Editing a minibinder against a bacterial Pleckstrin homology domain

The target is a bacterial Pleckstrin homology domain-containing protein: MGFFGKDNRGNENPFFKEFLLDGEEILCSFKGVRDELVFTPSRIIMMNAQGLTGKKKEFRFFQYSKINSYAIQNSGTFDLDSEIKLVIGSVEYEFGLGKGVDVISIGKLMSGLIQ

The starting binder has 74 residues: DKEEKFRRKLKDAIRKVESLFKSVDSLKIEIDEDTIRIELEDPKTNKKLIYRFKLKDGKLILIDAKEVEIKVKQ

Folding the sequences together gives this model.
């Protein structure tokens, strides 16, 4: 599970450019300490830096067409973090979003793209 | 320059795997120096396919391929 508290659009790790399809644009992106989360029209891409130096990179790709269900939990308290859960195949994924992330707008974005 | 060339070779390798990706639930790519690990979950077989490649002389060399069964939850 990653934690993403900072809007990072326009400052994404260069490796994301290599994974984008022709004409695919980044709709929004968020940055954690060792993690980046990117939303495109067709998928969510998550990067995690691993190891002591952070040189090892792991990329996970979540196609909207493969999401069985998703849940967005708003804390209900203005100082608490929100959470997104995805179910893909038989696996559940969770990632946390800091209070500065507009989780309602992300939910609307995902609802429009999953269809 | 060297890193950019590596990224281009990685993109070519991903394109070769992308046809498999269209039929699977998820894709994970791990990059560690010159080693690339690609994990695919196949919904048709409930299996995870794990491929490991090494980049050598501008070519991607398959060094390992294995299959792991995924527990199905109802």
């Amino acid at each position: 599970m990653g934690f993403f508290g900072k809007d990072n659009r326009g400052n994404e790790n260069p490796f994301f450019k290599e994974f984008l399809l022709d004409g695919e644009e980044i709709l929004c992106s968020f940055k954690g300490v060792r993690d980046e989360l990117v939303f495109t029209p067709s998928r969510i891409i998550m990067m995690n830096a691993q190891g002591l130096t952070g040189k090892k990179k792991e990329f996970r790709f979540f196609q909207y067409s493969k999401i069985n269900s998703y849940a967005i939990q708003n804390s209900g308290t203005f100082d608490l973090d929100s959470e997104i859960k995805l179910v893909i195949g038989s696996v559940e994924y969770e990632f946390g979003l800091g209070k500065g992330v507009d989780v309602i707008s992300i939910g609307k974005l995902m609802s429009g793209l999953i269809q | 320059d060297k890193e950019e060339k590596f990224r281009r070779k990685l993109k070519d390798a991903i394109r070769k795997v992308e046809s498999l990706f269209k039929s699977v639930d998820s894709l994970k790519i791990e990059i560690d120096e010159d080693t690339i690990r690609i994990e695919l979950e196949d919904p048709k077989t409930n299996k995870k396919l794990i491929y490991r490649f090494k980049l050598k002389d501008g070519k991607l060399i398959l060094i390992d391929a294995k299959e792991v069964e995924i527990k199905v939850k109802q």

At the site, the binder's first strand pairs with the backbone of target Lys57, Phe59 and Phe61, while its first helix rests on target Phe15, Glu18 and Phe19. All structures and outcomes here are computed, with no experimental check.

The first variant is L10N/K22Q. Helix residue Leu10 sits against target Phe19, and loop residue Lys22 grazes target Lys66. For binding, the pair is predicted to be detrimental. No reliable pose emerges. I suspect the loss of leucine against an aromatic ring, though the edits are not separated.

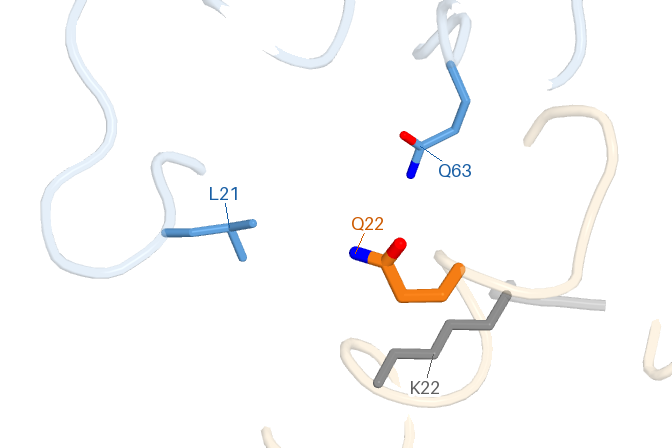
K22Q near target Leu21 and Gln63, with the old side chain gray, the new one orange and target residues blue. Each close-up shows one of several predicted models, with close polar atoms joined by dashes; the description keeps to bonds found in a majority of the models.

F21L/L27V/I31K changes a loop residue with no lasting contact and two paired strand residues: Leu27 lies on target Phe61, and Ile31 on target Phe15 and Phe59. As I read the prediction, this is a loss for binding. The binder's placement becomes uncertain, plausibly because Lys31 brings a charge into an aromatic patch.

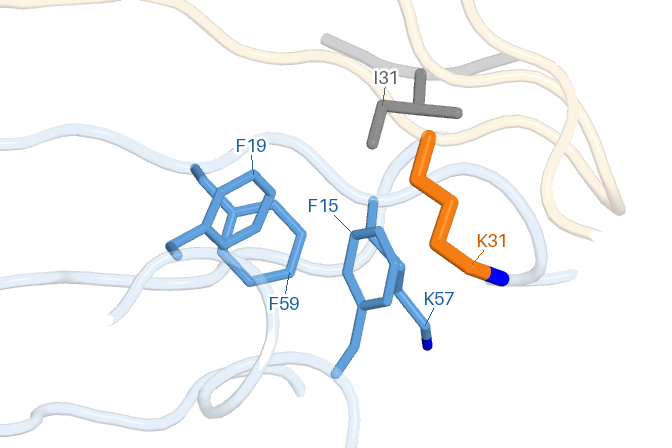
I31K with target Phe15, Phe19, Lys57 and Phe59.

E18D/I31T revisits Ile31 and shortens the binder's Glu18, which brushes target Leu21. Carrying these edits, the modelled complex appears less stable than the start. Again there is no dependable pose. Threonine keeps isoleucine's branching, but may be too polar for the target's rings.

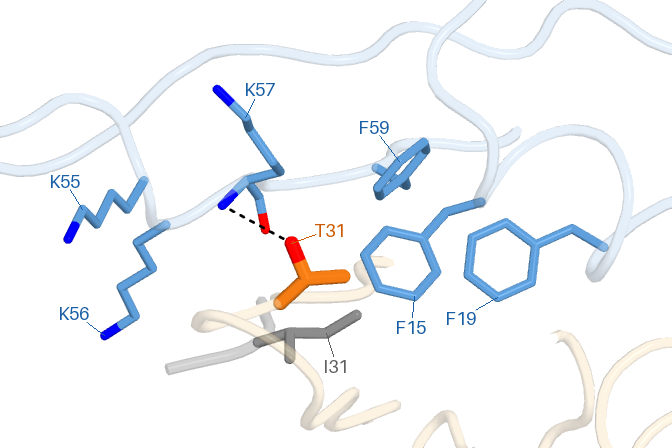
I31T with target Phe15, Phe19, Lys57 and Phe59.

S26V replaces a strand serine that only skims target Phe61 and Tyr93. For predicted binding, it is beneficial, and this variant becomes the working design. Val26 settles on target Phe61, which probably prefers a nonpolar neighbor. Other contacts shift: binder Phe6 reaches target Phe15, while binder Arg7 loses its salt bridge to target Glu18.

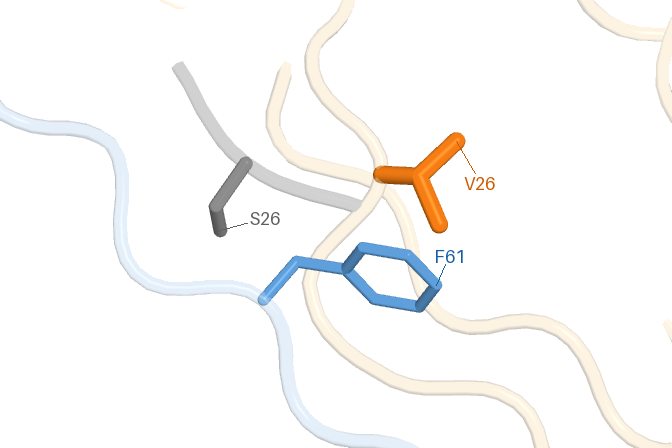
S26V beside target Phe61, with the old binder laid onto the new pose.

In K11R/P43F, helix residue Lys11 starts against target Glu18, and loop residue Pro43 has no regular partner. The way I see it, the pair is a computed gain for binding, and both edits stay. Arg11 adds a salt bridge to target Glu18, whereas Phe43 makes no consistent contact here, so the arginine is the likelier contributor.

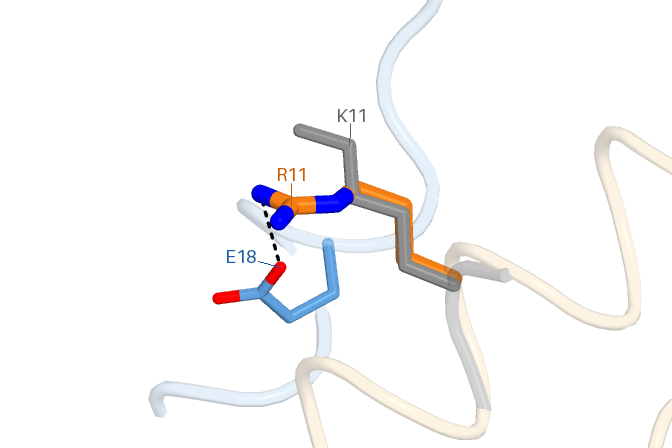
K11R beside target Glu18.

E30R/L55F changes Glu30, which lies against the like-charged target Glu58, and Leu55, off the interface on the third strand. With both, the modelled complex appears more stable than the working design, and they are kept. Arg30 forms a salt bridge with target Glu58, probably turning repulsion into attraction. Binder Lys22 and Val24 also gain backbone hydrogen bonds to target Gln63.

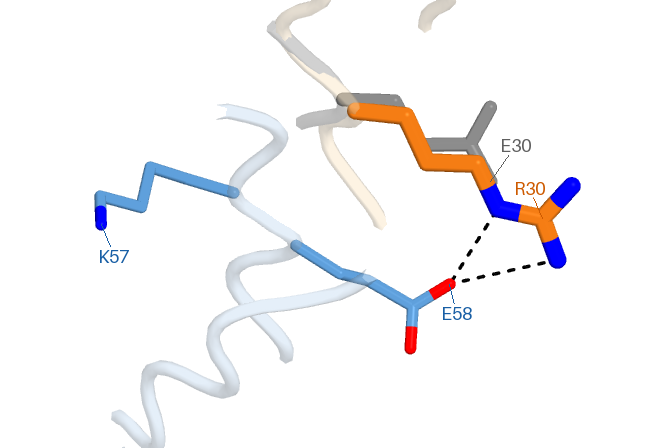
E30R with target Lys57 and Glu58.

V24W/D25Q alters the start of the first strand, where Val24 bonds to target Gln63 and Asp25 touches target Ile88. The predicted effect on binding is detrimental. Trp24 finds no stable partner, Gln25 leans on target Lys66, and both of those Gln63 bonds disappear. The bulky indole may displace this segment.

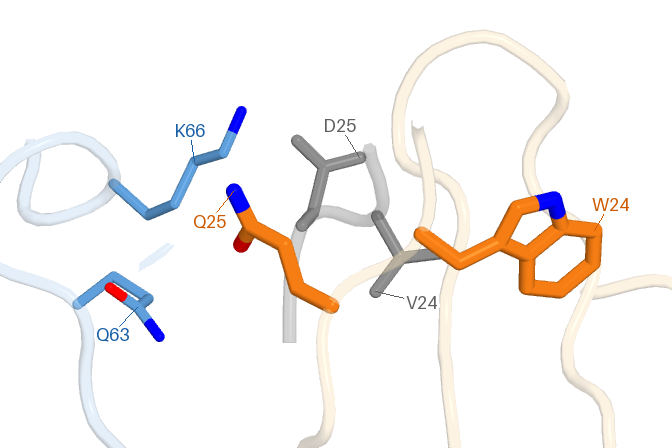
V24W/D25Q near target Gln63 and Lys66, with the old binder laid onto the new pose.

K22R/L27M/V68K involves Lys22, bonded to target Gln63, Leu27, paired with target Phe61, and Val68, outside the interface. I read this as a non-event for predicted binding, so it is not kept. Arg22 loses the hydrogen bond, but Met27 preserves both pairing and packing, suggesting that methionine can stand in for leucine.

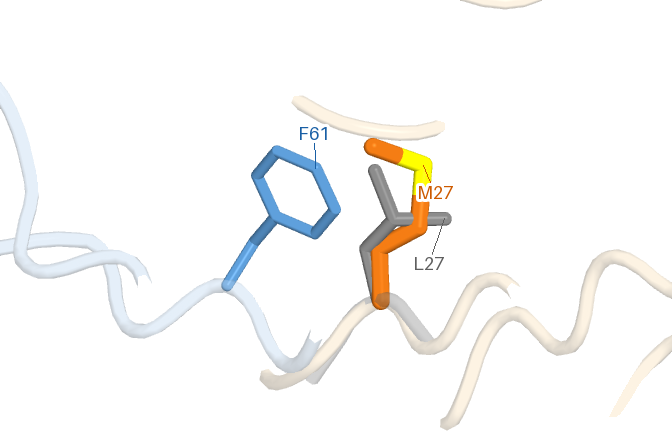
L27M beside target Phe61.

Next is I29N/D32E/F43P. Ile29 nestles against target Phe19 and Phe61, Asp32 forms a salt bridge with target Lys56, and Phe43 by now covers target Ile88, Gly89 and Val91. The modelled complex appears far less stable than the working design and has no trustworthy pose. A polar asparagine at the center of the aromatic patch is my main suspect, although losing Phe43 could also matter.

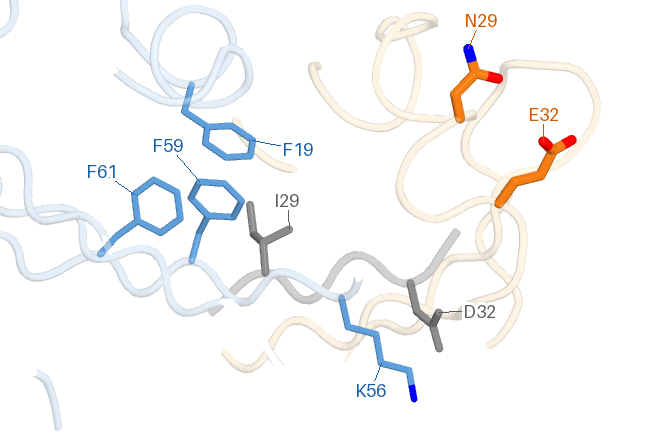
I29N/D32E with target Phe19, Lys56, Phe59 and Phe61, the variant laid onto the earlier design's pose.

In R15H/K28R, helix residue Arg15 initially bonds to the backbone of target Leu20 and pairs with target Asp22, while Lys28 lies along target Arg60. For binding, the edits are predicted to be neutral, and neither stays. His15 keeps the hydrogen bond and trades the salt bridge for contact with target Leu21, perhaps an even exchange. Arg28 still faces a positive charge.

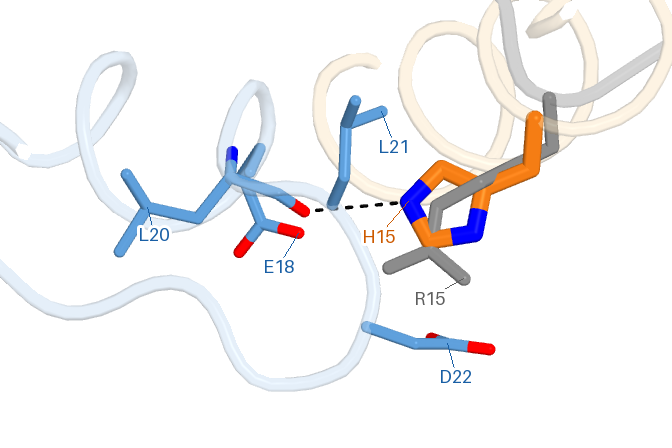
R15H with target Glu18, Leu20, Leu21 and Asp22.

V24D/I31W replaces Val24, bonded to target Gln63, and Ile31, seated on target Phe15 and Phe59. To my eye, this is a large predicted loss for binding. Trp31 keeps the strand pairing and adds packing against target Lys57, but binder residues 22 and 24 lose their Gln63 bonds. Tryptophan may be oversized, or the aspartate may unsettle the strand's start.

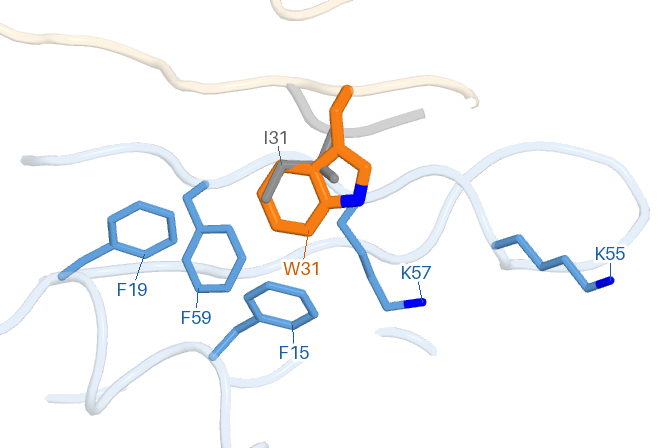
I31W with target Phe15, Phe19, Lys57 and Phe59.

F21Q changes a loop residue that just reaches target Gln63. Carrying it, the modelled complex appears about as stable as the working design, which stays unchanged. Gln21 hydrogen bonds to target Arg43 and, through its backbone, Gln63. Such peripheral bonds may do little more than replace bonds to water.

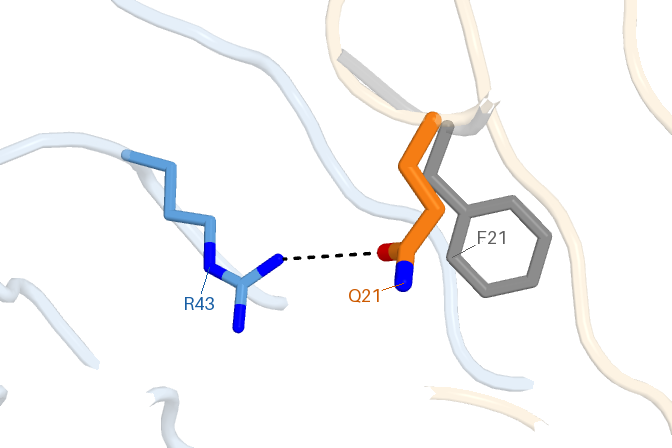
F21Q beside target Arg43.

In V17L/V24A/K73N, only Val24 has a steady contact beforehand, its bond to target Gln63; Val17 is in the helix and Lys73 in the tail. For predicted binding, the set is beneficial, and it is carried forward. None of the new residues holds onto the target, so direct contacts do not explain this. The strand may reseat, since binder Asp25, Val26 and Lys28 regain interactions with target Lys66, Phe61 and Glu58, respectively.

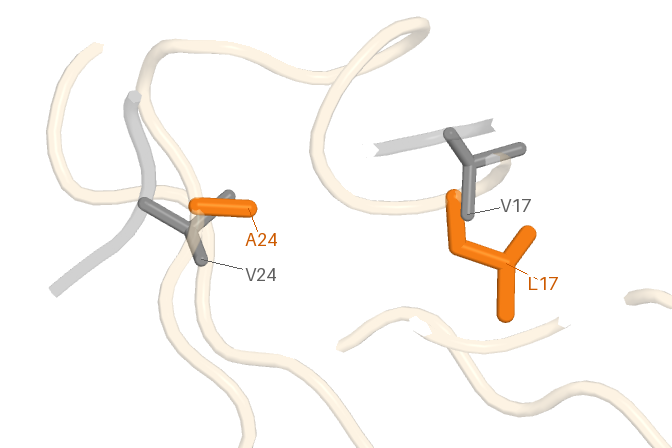
V17L/V24A with the old binder laid onto the new pose and no target residue close enough to draw.

R11E reverses the charge of a residue that bridges target Glu18 and Asp22. I take the result as a predicted loss for binding. Both salt bridges go, and Glu11 sits beside target Glu18. Because the edit comes alone, it is good evidence that this acidic patch prefers a positive partner.

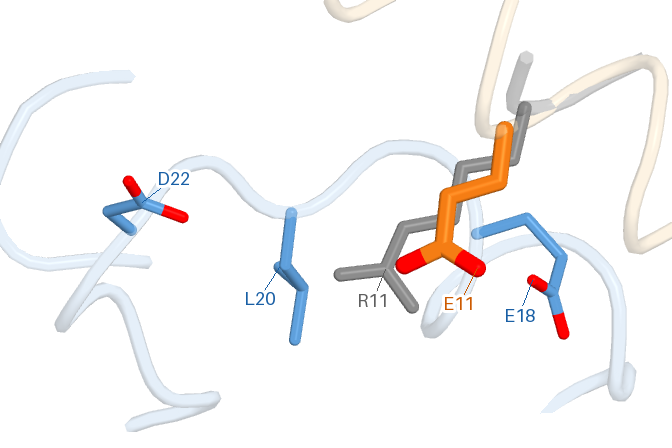
R11E with target Glu18, Leu20 and Asp22.

V26Y/I31V enlarges Val26, on target Phe61, and trims Ile31, on target Phe15 and Phe59. The computed complex appears about as stable as the working design, so the variant is set aside. Tyr26 reaches target Arg60, Phe62 and Tyr93. Val31 retains isoleucine's contacts, probably because it too is compact and nonpolar.

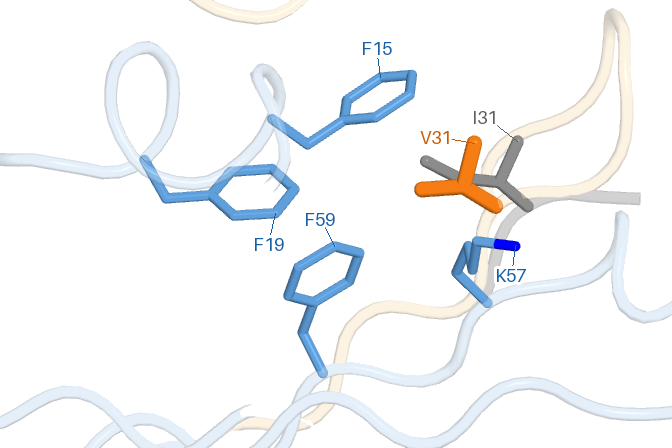
I31V with target Phe15, Phe19, Lys57 and Phe59.

L10Y/R30Q replaces Leu10, lying on target Phe15 and Phe19, and Arg30, paired with target Glu58. For binding, the pair is predicted to be strongly detrimental. Tyr10 has no persistent contact, and Gln30 offers a hydrogen bond in place of the salt bridge. Poor fit of the ring and loss of the charge could both contribute.

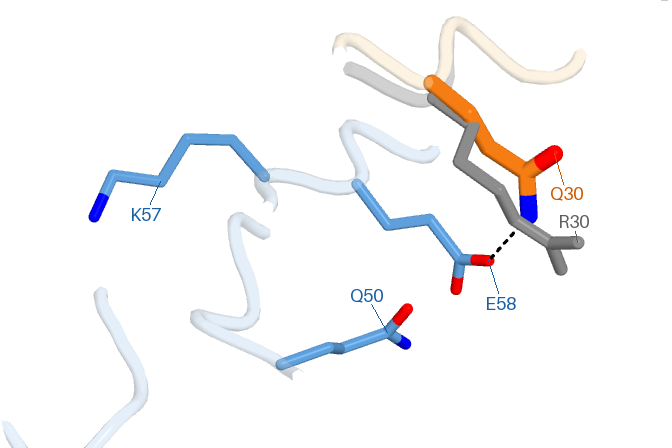
R30Q with target Gln50, Lys57 and Glu58.

The best design carries K11R/V17L/V24A/S26V/E30R/P43F/L55F/K73N and is predicted to bind far better than the start, with a confidently modelled interface: DKEEKFRRKLRDAIRKLESLFKSADVLKIRIDEDTIRIELEDFKTNKKLIYRFKFKDGKLILIDAKEVEIKVNQ

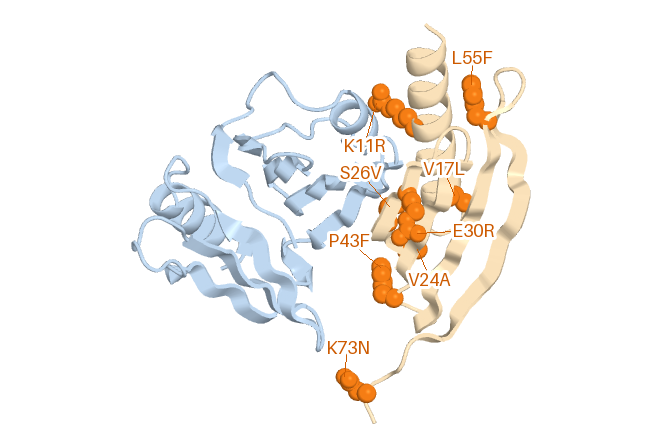
The final complex, with the target pale blue, the binder pale orange and side chains that differ from the start as orange spheres.

The predictions favor a binder whose residues 27, 29 and 31 pair with the target's strand, and whose medium-sized aliphatic side chains (Leu10, Ile14, Val26, Ile29 and Ile31) cover target Phe15, Phe19, Phe59 and Phe61. Methionine at binder position 27, tyrosine at 26 and valine at 31 appear tolerated. Around that core, they favor complementary charges: Arg11 facing target Glu18 and Asp22, and Arg30 facing target Glu58.

They argue against an acid at binder position 11 and, less certainly because those edits come in groups, against polar residues at 10, 29 or 31 and large aromatics at 10, 24 or 31. Extra hydrogen bonds at the rim do not by themselves promise better predicted binding.